# Editing a minibinder against an Actinomycetaceae aminoglycoside phosphotransferase domain-containing protein

Target sequence, possibly one domain of the protein: MTTSPLYLAALAVGALGVEIVSTRQPFVETEDFVSGCVLDSQGRHWMVKVPKNGTAATSLEAEAALAPQLLEELRAGRLPFDIMRPAGFVDADTGGRAVVYPEPFGRALVFEALGEEEVREMGRTLAAIHSIDRDVVARSGLPVYTAAQWRERVRAELEAADQETSLPTVLRQRWMDVLDSDAVWDFEETVVHGDVASDNFLWSNGSVASVLGFGEAHVGDPARDLAAMLVLDDDQWPSFITSYENARSVELSEADYTRIIFTSEFAIIRWLMYGIRTGSMEIRNDAVQMIAALAEDVREAPDLLPAPPAADPAFTESSSDAEASGEAELTGETAVTAPDWADPHEAEFPPR

Starting binder, 81 residues: MYEEFLYELAELLYNGIKLRDVDYEALGIKYFDDPEAYENFASLKNDPEENAKENGFDSLEEMKEFIEELASTGDFSPFKR

Folding the sequences together gives this model.
Amino acid sequence: MTTSPLYLAALAVGALGVEIVSTRQPFVETEDFVSGCVLDSQGRHWMVKVPKNGTAATSLEAEAALAPQLLEELRAGRLPFDIMRPAGFVDADTGGRAVVYPEPFGRALVFEALGEEEVREMGRTLAAIHSIDRDVVARSGLPVYTAAQWRERVRAELEAADQETSLPTVLRQRWMDVLDSDAVWDFEETVVHGDVASDNFLWSNGSVASVLGFGEAHVGDPARDLAAMLVLDDDQWPSFITSYENARSVELSEADYTRIIFTSEFAIIRWLMYGIRTGSMEIRNDAVQMIAALAEDVREAPDLLPAPPAADPAFTESSSDAEASGEAELTGETAVTAPDWADPHEAEFPPR
Amino acid sequence: MYEEFLYELAELLYNGIKLRDVDYEALGIKYFDDPEAYENFASLKNDPEENAKENGFDSLEEMKEFIEELASTGDFSPFKR
């Protein structure tokens, strides 16, 4: 499998008929995708994204299918960020189609480096995504899960993982107890991004200008997106979740927080199963080490709990960055099992 | 906003940052709120003739001909080995 910036340039010519005069960094290759930027003779910058396998190709088609519906939301003023805008398609030599987009606007920031205003903006951004009319996703042909269907999908994945590797008893029991709690799985389904990671959120002037990576979008459990933000410090989480709750006009319950923590921990299982499906011993071994580490953390501190409920509905209370003391007991010591996306240009995990 | 941009660019140059090493994307994001204007500005860092040399060609024209031929034939065999 040959990967070259010149290959991406040729694909851009094939998809759009443009004349390419330069290749550009970044040029990024993961297990699932090759992507890079090119410049045409009219000064336009293009991003080319190429799937490397059938699962990646399906994700890219899902993103492309959703884009027209999201653009309608944007034009109607209901979406506060731009998206990847497919401009052309071309057959890839690895199967599936490559997609060419105008290069998206903005610059990625590592979540751990966000300032207080940016943390609040992430809350508003995820709220905007979760407030998208679910018919937007359904009409695009993307998956729609009820809470019960999602619960059973997660249960099936846990059972498959336990069959592939003997899970530590403390974790298997902990997760089965969550899965067996009806209250935990009694939630209102929303549109879900499905791949919240630092490199999918592009910033300009303290605001999210573009959101990328909608190839995993579905209707289901918003905890999947919220759990990704557990990388925030104890003093930042209250600002994030208060901003989210205010923008959504909801108040998260203790059951919601239980499901968010569970979802964060369970991301290791999705990582393990990805390593198994792709035949990557490196990923599989990494996931096994994370499982062992989480099991040890749970044994030593079983009372590490979900982030506390959001602060009272006083939306204007900015003291959360100075007054996050109520959060310190819950999140700062939580062993976040999903790795952070530490490098926005070199995502280590493929989309889940 | 244009005056502030010029002052920051000038400061970088006086501190020894070469024009080609300026992070035009970061400056563009900071000082432009129009995606089209940003894109035109970000293109200033590109040097197509130098990029062609970095890709192993003697000239931009040679690289363009290679890319066009690759696209027209659809034969990616050169990249398999």

The site on the target spanned a helix from Leu6 to Gly14, a strand from Val21 to Arg24, the segment from Leu39 to His45, and loops around Phe105 and Asn205. All structures and outcomes here came from computational prediction, and none was measured in a laboratory. Each round edited the running best and was compared with it.

## Round 1: L13Y + Y14R

In the binder's first helix, Leu13 became tyrosine and Tyr14 became arginine. The starting design had no reliable placement on the target, so the old residues had no assignable contacts.

Predicted affinity rose sharply, and both edits were carried forward. Tyr13 lay against target Ser41 and Gly43, while Arg14 touched target Gln42 and hydrogen-bonded to its backbone. A flat ring and a long hydrogen-bond donor plausibly suited this exposed stretch of backbone, though their contributions could not be separated.

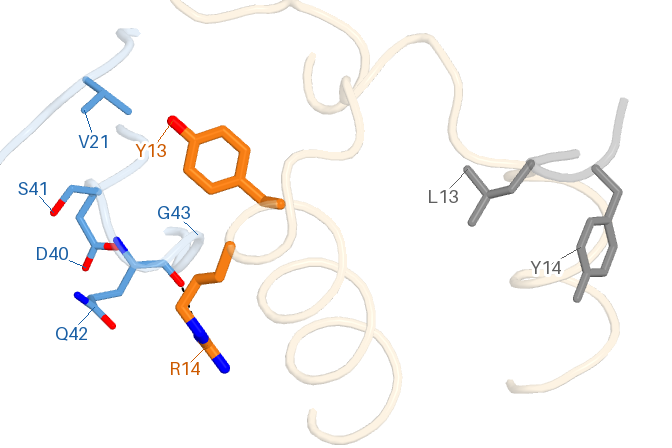
L13Y + Y14R beside target Ser41, Gln42 and Gly43, with old side chains gray, new ones orange and target residues blue. These views use one predicted model apiece and draw its polar contacts as dashes; only those that persist from model to model count as bonds in the text.

## Round 2: F79L

Phe79, in the binder's final loop, had no consistent partner on the target and was changed to leucine.

The modelled interaction got stronger, making this the running best. Leu79 nestled against target Ser4, Leu6 and Tyr7. The smaller, branched side chain probably fitted this largely hydrophobic patch better than a rigid ring did.

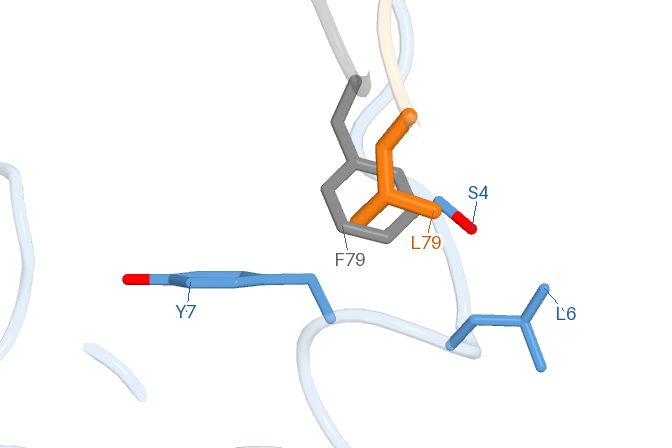
F79L with target Ser4, Leu6 and Tyr7.

## Round 3: F41D + L79V

Aspartate replaced Phe41, which reached from the binder's third helix to target Phe105. Valine replaced Leu79, the partner of target Ser4, Leu6 and Tyr7.

Predicted affinity fell steeply, and the pair was dropped. The binder could no longer be placed reliably. Trading an aromatic contact for a charge may have been costly, and valine may have been too short to fill leucine's place.

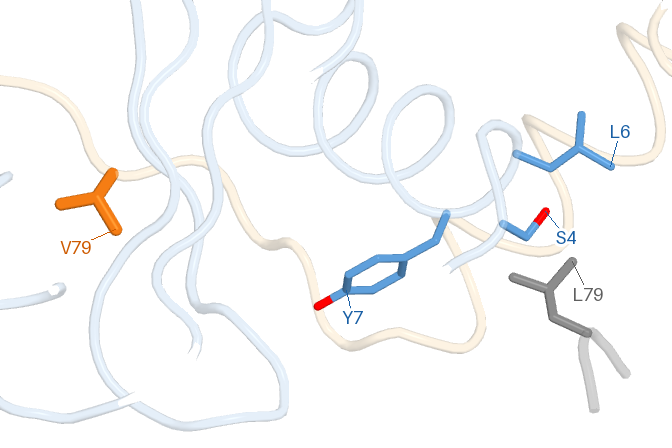
L79V laid onto the earlier pose, near target Ser4, Leu6 and Tyr7.

## Round 4: Y2R + N40Y

Tyr2, in the binder's first helix, became arginine; it had lain along target Glu103, Pro104 and Phe105, hydrogen-bonding to the backbone of Glu103 and Phe105. Binder Asn40, in the third helix, became tyrosine; it had touched target Phe105, Gly106 and Arg107.

Together the edits were expected to hurt greatly, so neither was kept. No dependable pose emerged. Both positions faced the same target loop, where the loss of one ring or the crowding from another could have spoiled the fit.

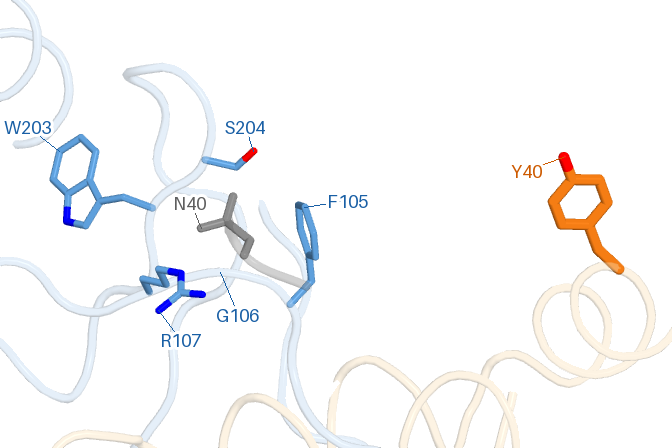
N40Y laid onto the earlier pose, beside target Phe105, Gly106 and Arg107.

## Round 5: E3D + N55F

Binder Glu3, which formed a salt bridge from the first helix to target Arg85, was shortened to aspartate. Asn55, hydrogen-bonded from the fourth helix to target Thr23, became phenylalanine.

The modelled interaction got much weaker, and the running best stood. The variant's placement was uncertain. Aspartate kept the charge but perhaps lacked the reach, while phenylalanine's side chain could not replace the hydrogen bond.

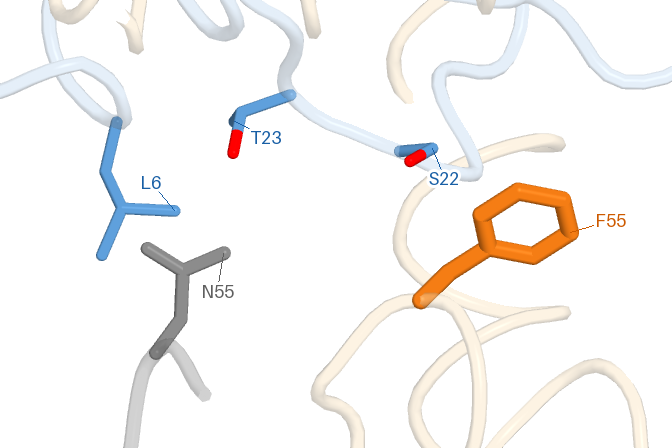
N55F laid onto the earlier pose, near target Leu6, Ser22 and Thr23.

## Round 6: N40E + S43G

Two residues of the binder's third helix changed. Asn40, against target Phe105, Gly106 and Arg107, became glutamate, and Ser43, hydrogen-bonded to target Arg24, became glycine.

Predicted affinity decreased, and the edits were set aside. The binder shifted, neither new residue held a contact, and binder Tyr2 lost its backbone bond to target Glu103 and its packing with Pro104 and Phe105. Glycine removed a hydroxyl and may have loosened the helix, while glutamate may have been unwelcome near target Glu103.

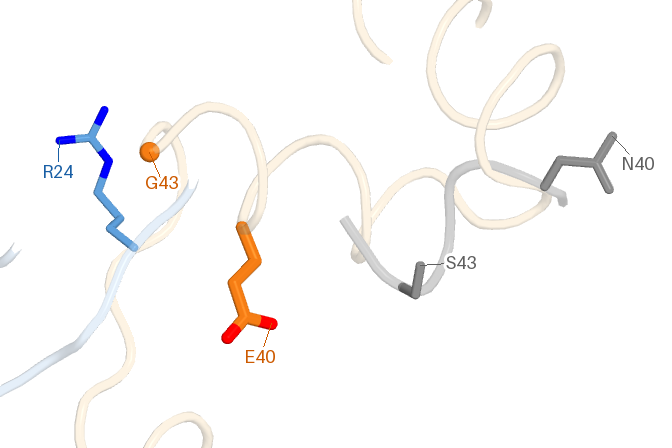
N40E + S43G with target Arg24, the old binder laid onto the new pose.

## Round 7: R14S + F41V

Serine replaced binder Arg14, which bonded to the backbone of target Gln42, and valine replaced Phe41, which rested on target Phe105.

Predicted affinity was essentially unchanged, and the running best was retained. Ser14 only grazed target Gln42, and Val41 had no lasting contact. Apparently neither original contact was indispensable in this design; the contacts did not explain why.

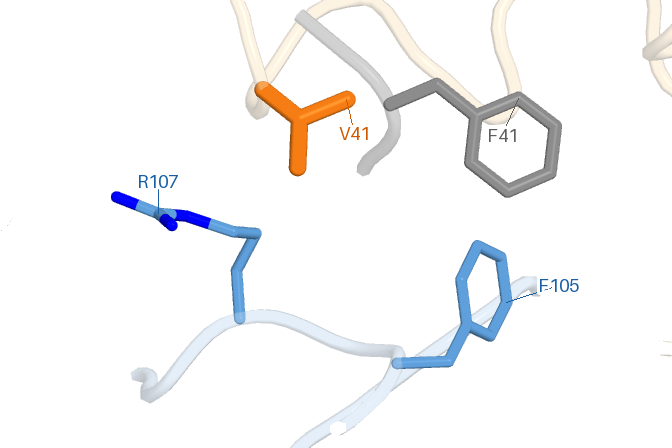
F41V near target Phe105 and Arg107.

## Round 8: R14E + N40E

Glutamate went into two binder positions, replacing Arg14 at target Gln42 and Asn40 at target Phe105, Gly106 and Arg107.

Predicted affinity decreased substantially, and both edits were discarded. Neither glutamate engaged the target steadily. The pose moved, and binder Tyr2 lost the same contacts as in round 6, which cast suspicion on the shared N40E without isolating it.

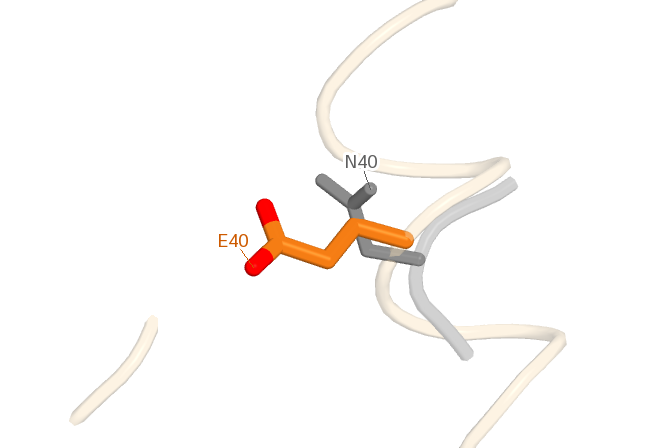
N40E with the old binder laid onto the new pose and no target residue close enough to draw.

## Round 9: N46E + A71I

Asn46, in a binder loop that brushed target Ser22, became glutamate. Ala71, sitting in the fifth helix against target Ala10 and Val13, became isoleucine.

This pair made the modelled interaction far weaker and was not kept. No trustworthy pose remained. Alanine lets helices approach closely, so isoleucine may have wedged them apart, although the added charge could also have contributed.

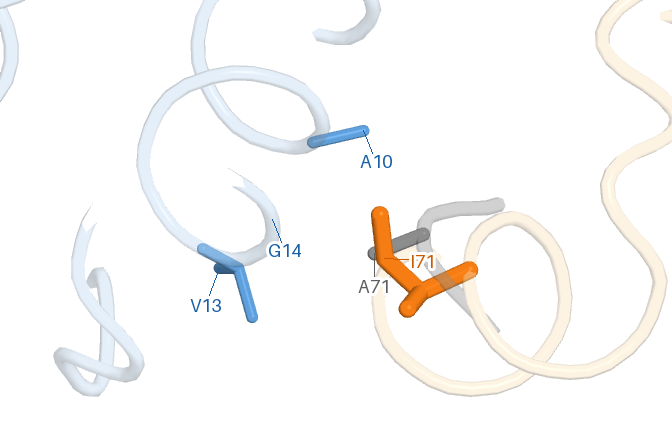
A71I facing target Ala10, Val13 and Gly14.

## Round 10: P48R

Arginine replaced Pro48, which leaned on target Val21 from the binder's fourth helix.

On its own, this edit was expected to hurt severely, so proline stayed. The variant had no well-defined placement. A compact, nonpolar ring probably suited the valine better than a long, charged chain, and proline may also have shaped the start of its helix.

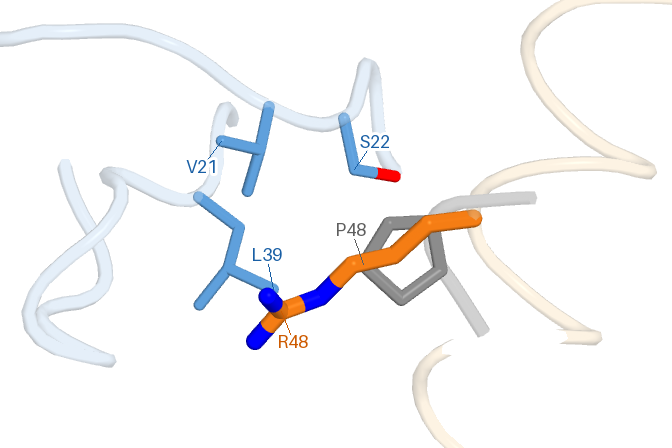
P48R near target Val21, Ser22 and Leu39.

## Round 11: N40L + L79F

Binder Asn40, beside target Phe105, Gly106 and Arg107, became leucine. Leu79, against target Ser4, Leu6 and Tyr7, returned to phenylalanine.

Predicted affinity fell, leaving the running best in place. Leu40 found no steady partner. Phe79 touched target Ser4 and Tyr7 but missed Leu6, which binder Asn55 now contacted. The result agreed with round 2's preference for leucine at position 79, and left the separate effect of N40L unknown.

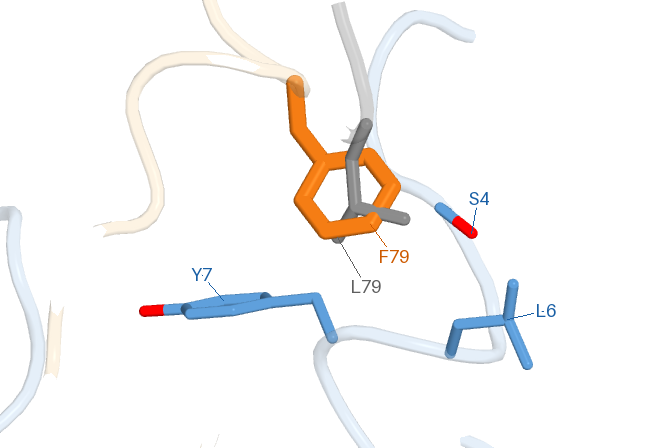
L79F with target Ser4, Leu6 and Tyr7.

## Round 12: N40E + N51E

Two binder asparagines became glutamate. Asn40 had touched target Phe105 through Arg107, and Asn51, in the fourth helix, had hydrogen-bonded to target Ser22 and Thr23, including the latter's backbone.

The modelled interaction got markedly weaker, and neither edit survived. The binder's position could not be resolved. Beyond any cost at position 40, the longer glutamate at 51 lacked asparagine's donor group and may have broken the bonds to the target strand.

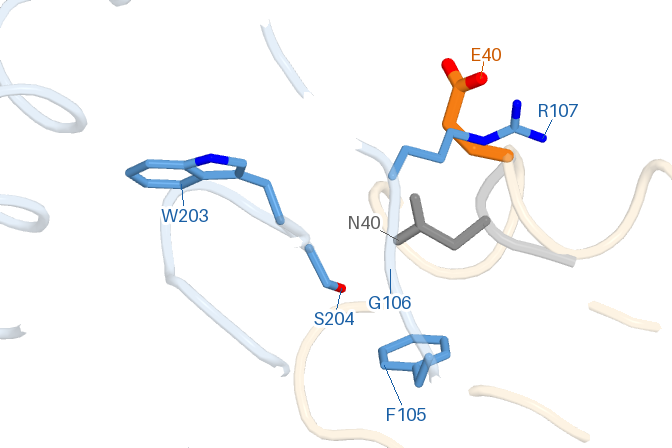
N40E laid onto the earlier pose, beside target Phe105, Gly106 and Arg107.

## Round 13: E39Y + I67L

Glu39, in the binder's third helix and only just reaching target Arg107, became tyrosine. Ile67, in the fifth helix against target Leu6, Ala9 and Ala10, became leucine.

Predicted affinity held about level, and the edits were not adopted. Tyr39 made no consistent contact, while Leu67 kept isoleucine's partners and added target Ile20. Binder Asn55 and Met63 gained contacts as Tyr2 and Tyr13 lost some, so gains and losses may have cancelled.

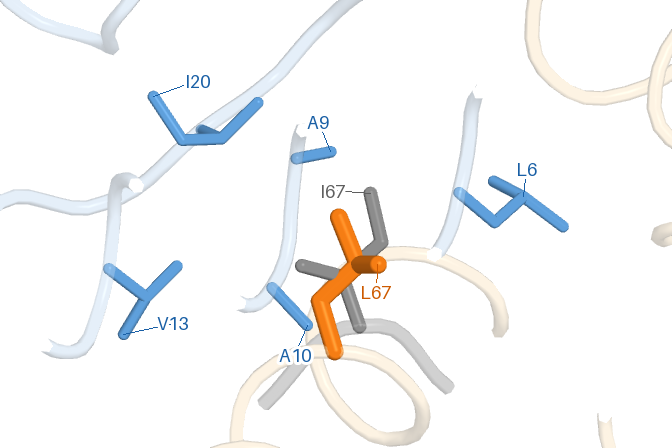
I67L among target Leu6, Ala9, Ala10 and Ile20.

## Round 14: Y38V + E68K

Valine replaced Tyr38, which had no steady contact from the binder's third helix. Lysine replaced Glu68, which skimmed target Val13, Val18 and Glu19 from the fifth.

Predicted affinity increased, and both edits joined the running best. Val38 lightly touched target Phe105, as Lys68 did target Glu19. Elsewhere, binder Asp34 and Asn40 gained hydrogen bonds to the target's Asn205 backbone and Glu103, respectively. Binder Phe41 took over from Leu44 against target His45, while contacts with target Ser41 and Gly106 were lost. Removing a negative charge near Glu19 may have helped, as may resettling around the smaller valine.

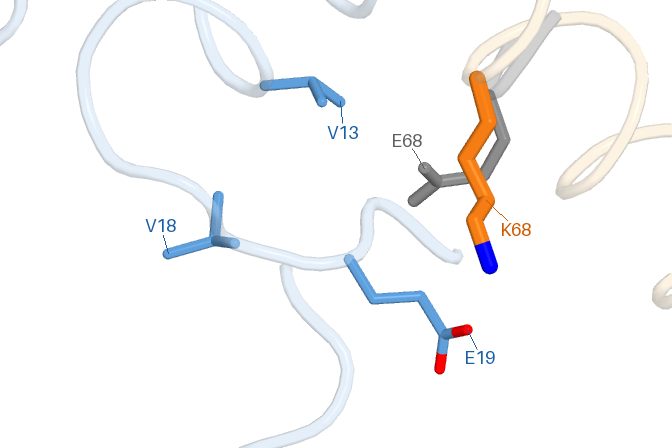
E68K near target Val13, Val18 and Glu19.

## Round 15: R14K + D33G

Binder Arg14, bonded to the backbone of target Gln42, became lysine. Asp33, a loop residue in marginal contact with target Asn205, became glycine.

The pair was expected to help and was carried forward. Lys14 stayed against target Gln42 without the hydrogen bond, and Gly33 remained marginal. Binder Tyr2 and Ser43 gained bonds to the backbone of target Pro102 and Gln25, respectively, and binder Leu6 met target Phe349. A more flexible loop might have allowed this, but the edited residues' own contacts did not explain the gain.

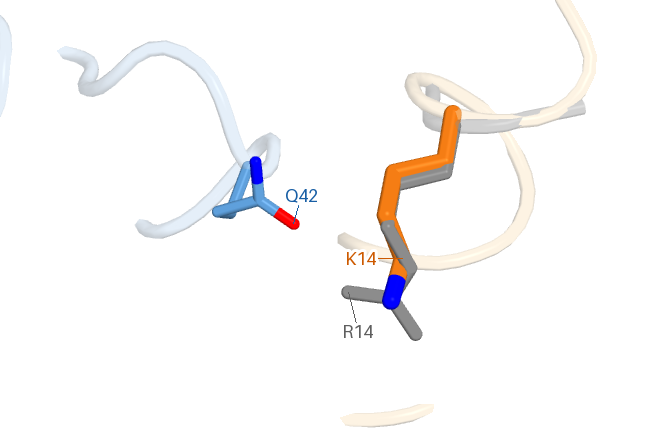
R14K beside target Gln42.

## Round 16: Y2F + L19E

Binder Tyr2, which covered target Pro104 and Phe105 and bonded to the backbone of Pro102 and Glu103, became phenylalanine. Leu19, in a binder loop against target Leu39, became glutamate.

Predicted affinity fell a long way, and the variant was dropped. Phe2 kept the packing but, lacking a hydroxyl, lost the backbone bonds. Binder Glu19 still touched target Leu39 and hydrogen-bonded to His45, while binder Phe41 lost target Pro104. New contacts, including a salt bridge from binder Glu3 to target Arg75, did not compensate. The missing hydroxyl, a charge against leucine, or both were likely responsible.

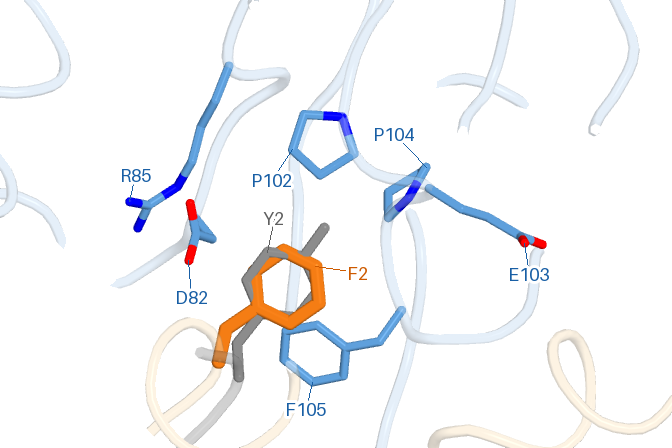
Y2F with target Pro102, Glu103, Pro104 and Phe105.

## L13Y + Y14K + D33G + Y38V + E68K + F79L

The round 15 design ranked best overall, with a confidently modelled interface and predicted affinity far above that of the start.

Final sequence: MYEEFLYELAELYKNGIKLRDVDYEALGIKYFGDPEAVENFASLKNDPEENAKENGFDSLEEMKEFIKELASTGDFSPLKR

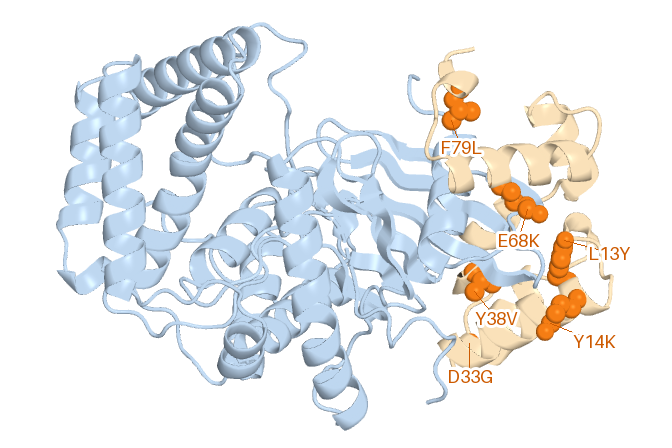
The final complex, with the target pale blue, the binder pale orange and side chains that differ from the start as orange spheres.

## What the predictions favored

At the target's Leu6 to Val13 helix and nearby Val21, the predictions favored closely fitting nonpolar side chains: binder Leu79, Pro48, a small Ala71, and isoleucine or leucine at 67. Only the preferences at 79 and 48 rested on single edits.

At the target's Pro102 to Arg107 stretch, binder Tyr2 supplied both a ring and a hydroxyl, supported by a neutral, polar Asn40 and a hydrophobic residue at 41. Binder Ser43, Asn51 and Asn55 offered short hydrogen-bonding groups to target Ser22 through Gln25. Binder Tyr13 and Leu19 covered target Leu39, and lysine or arginine at 14 met Gln42, although serine was tolerated. Salt bridges paired binder Glu3, Glu36 and Lys64 with target Arg85, Arg107 and Glu19, respectively.

Mostly on the evidence of paired edits, the predictions argued against acidic residues at binder positions 14, 19, 40, 41 and 51, added bulk at 48, 55 and 71, shortened side chains at 3, 43 and 79, and replacing Tyr2.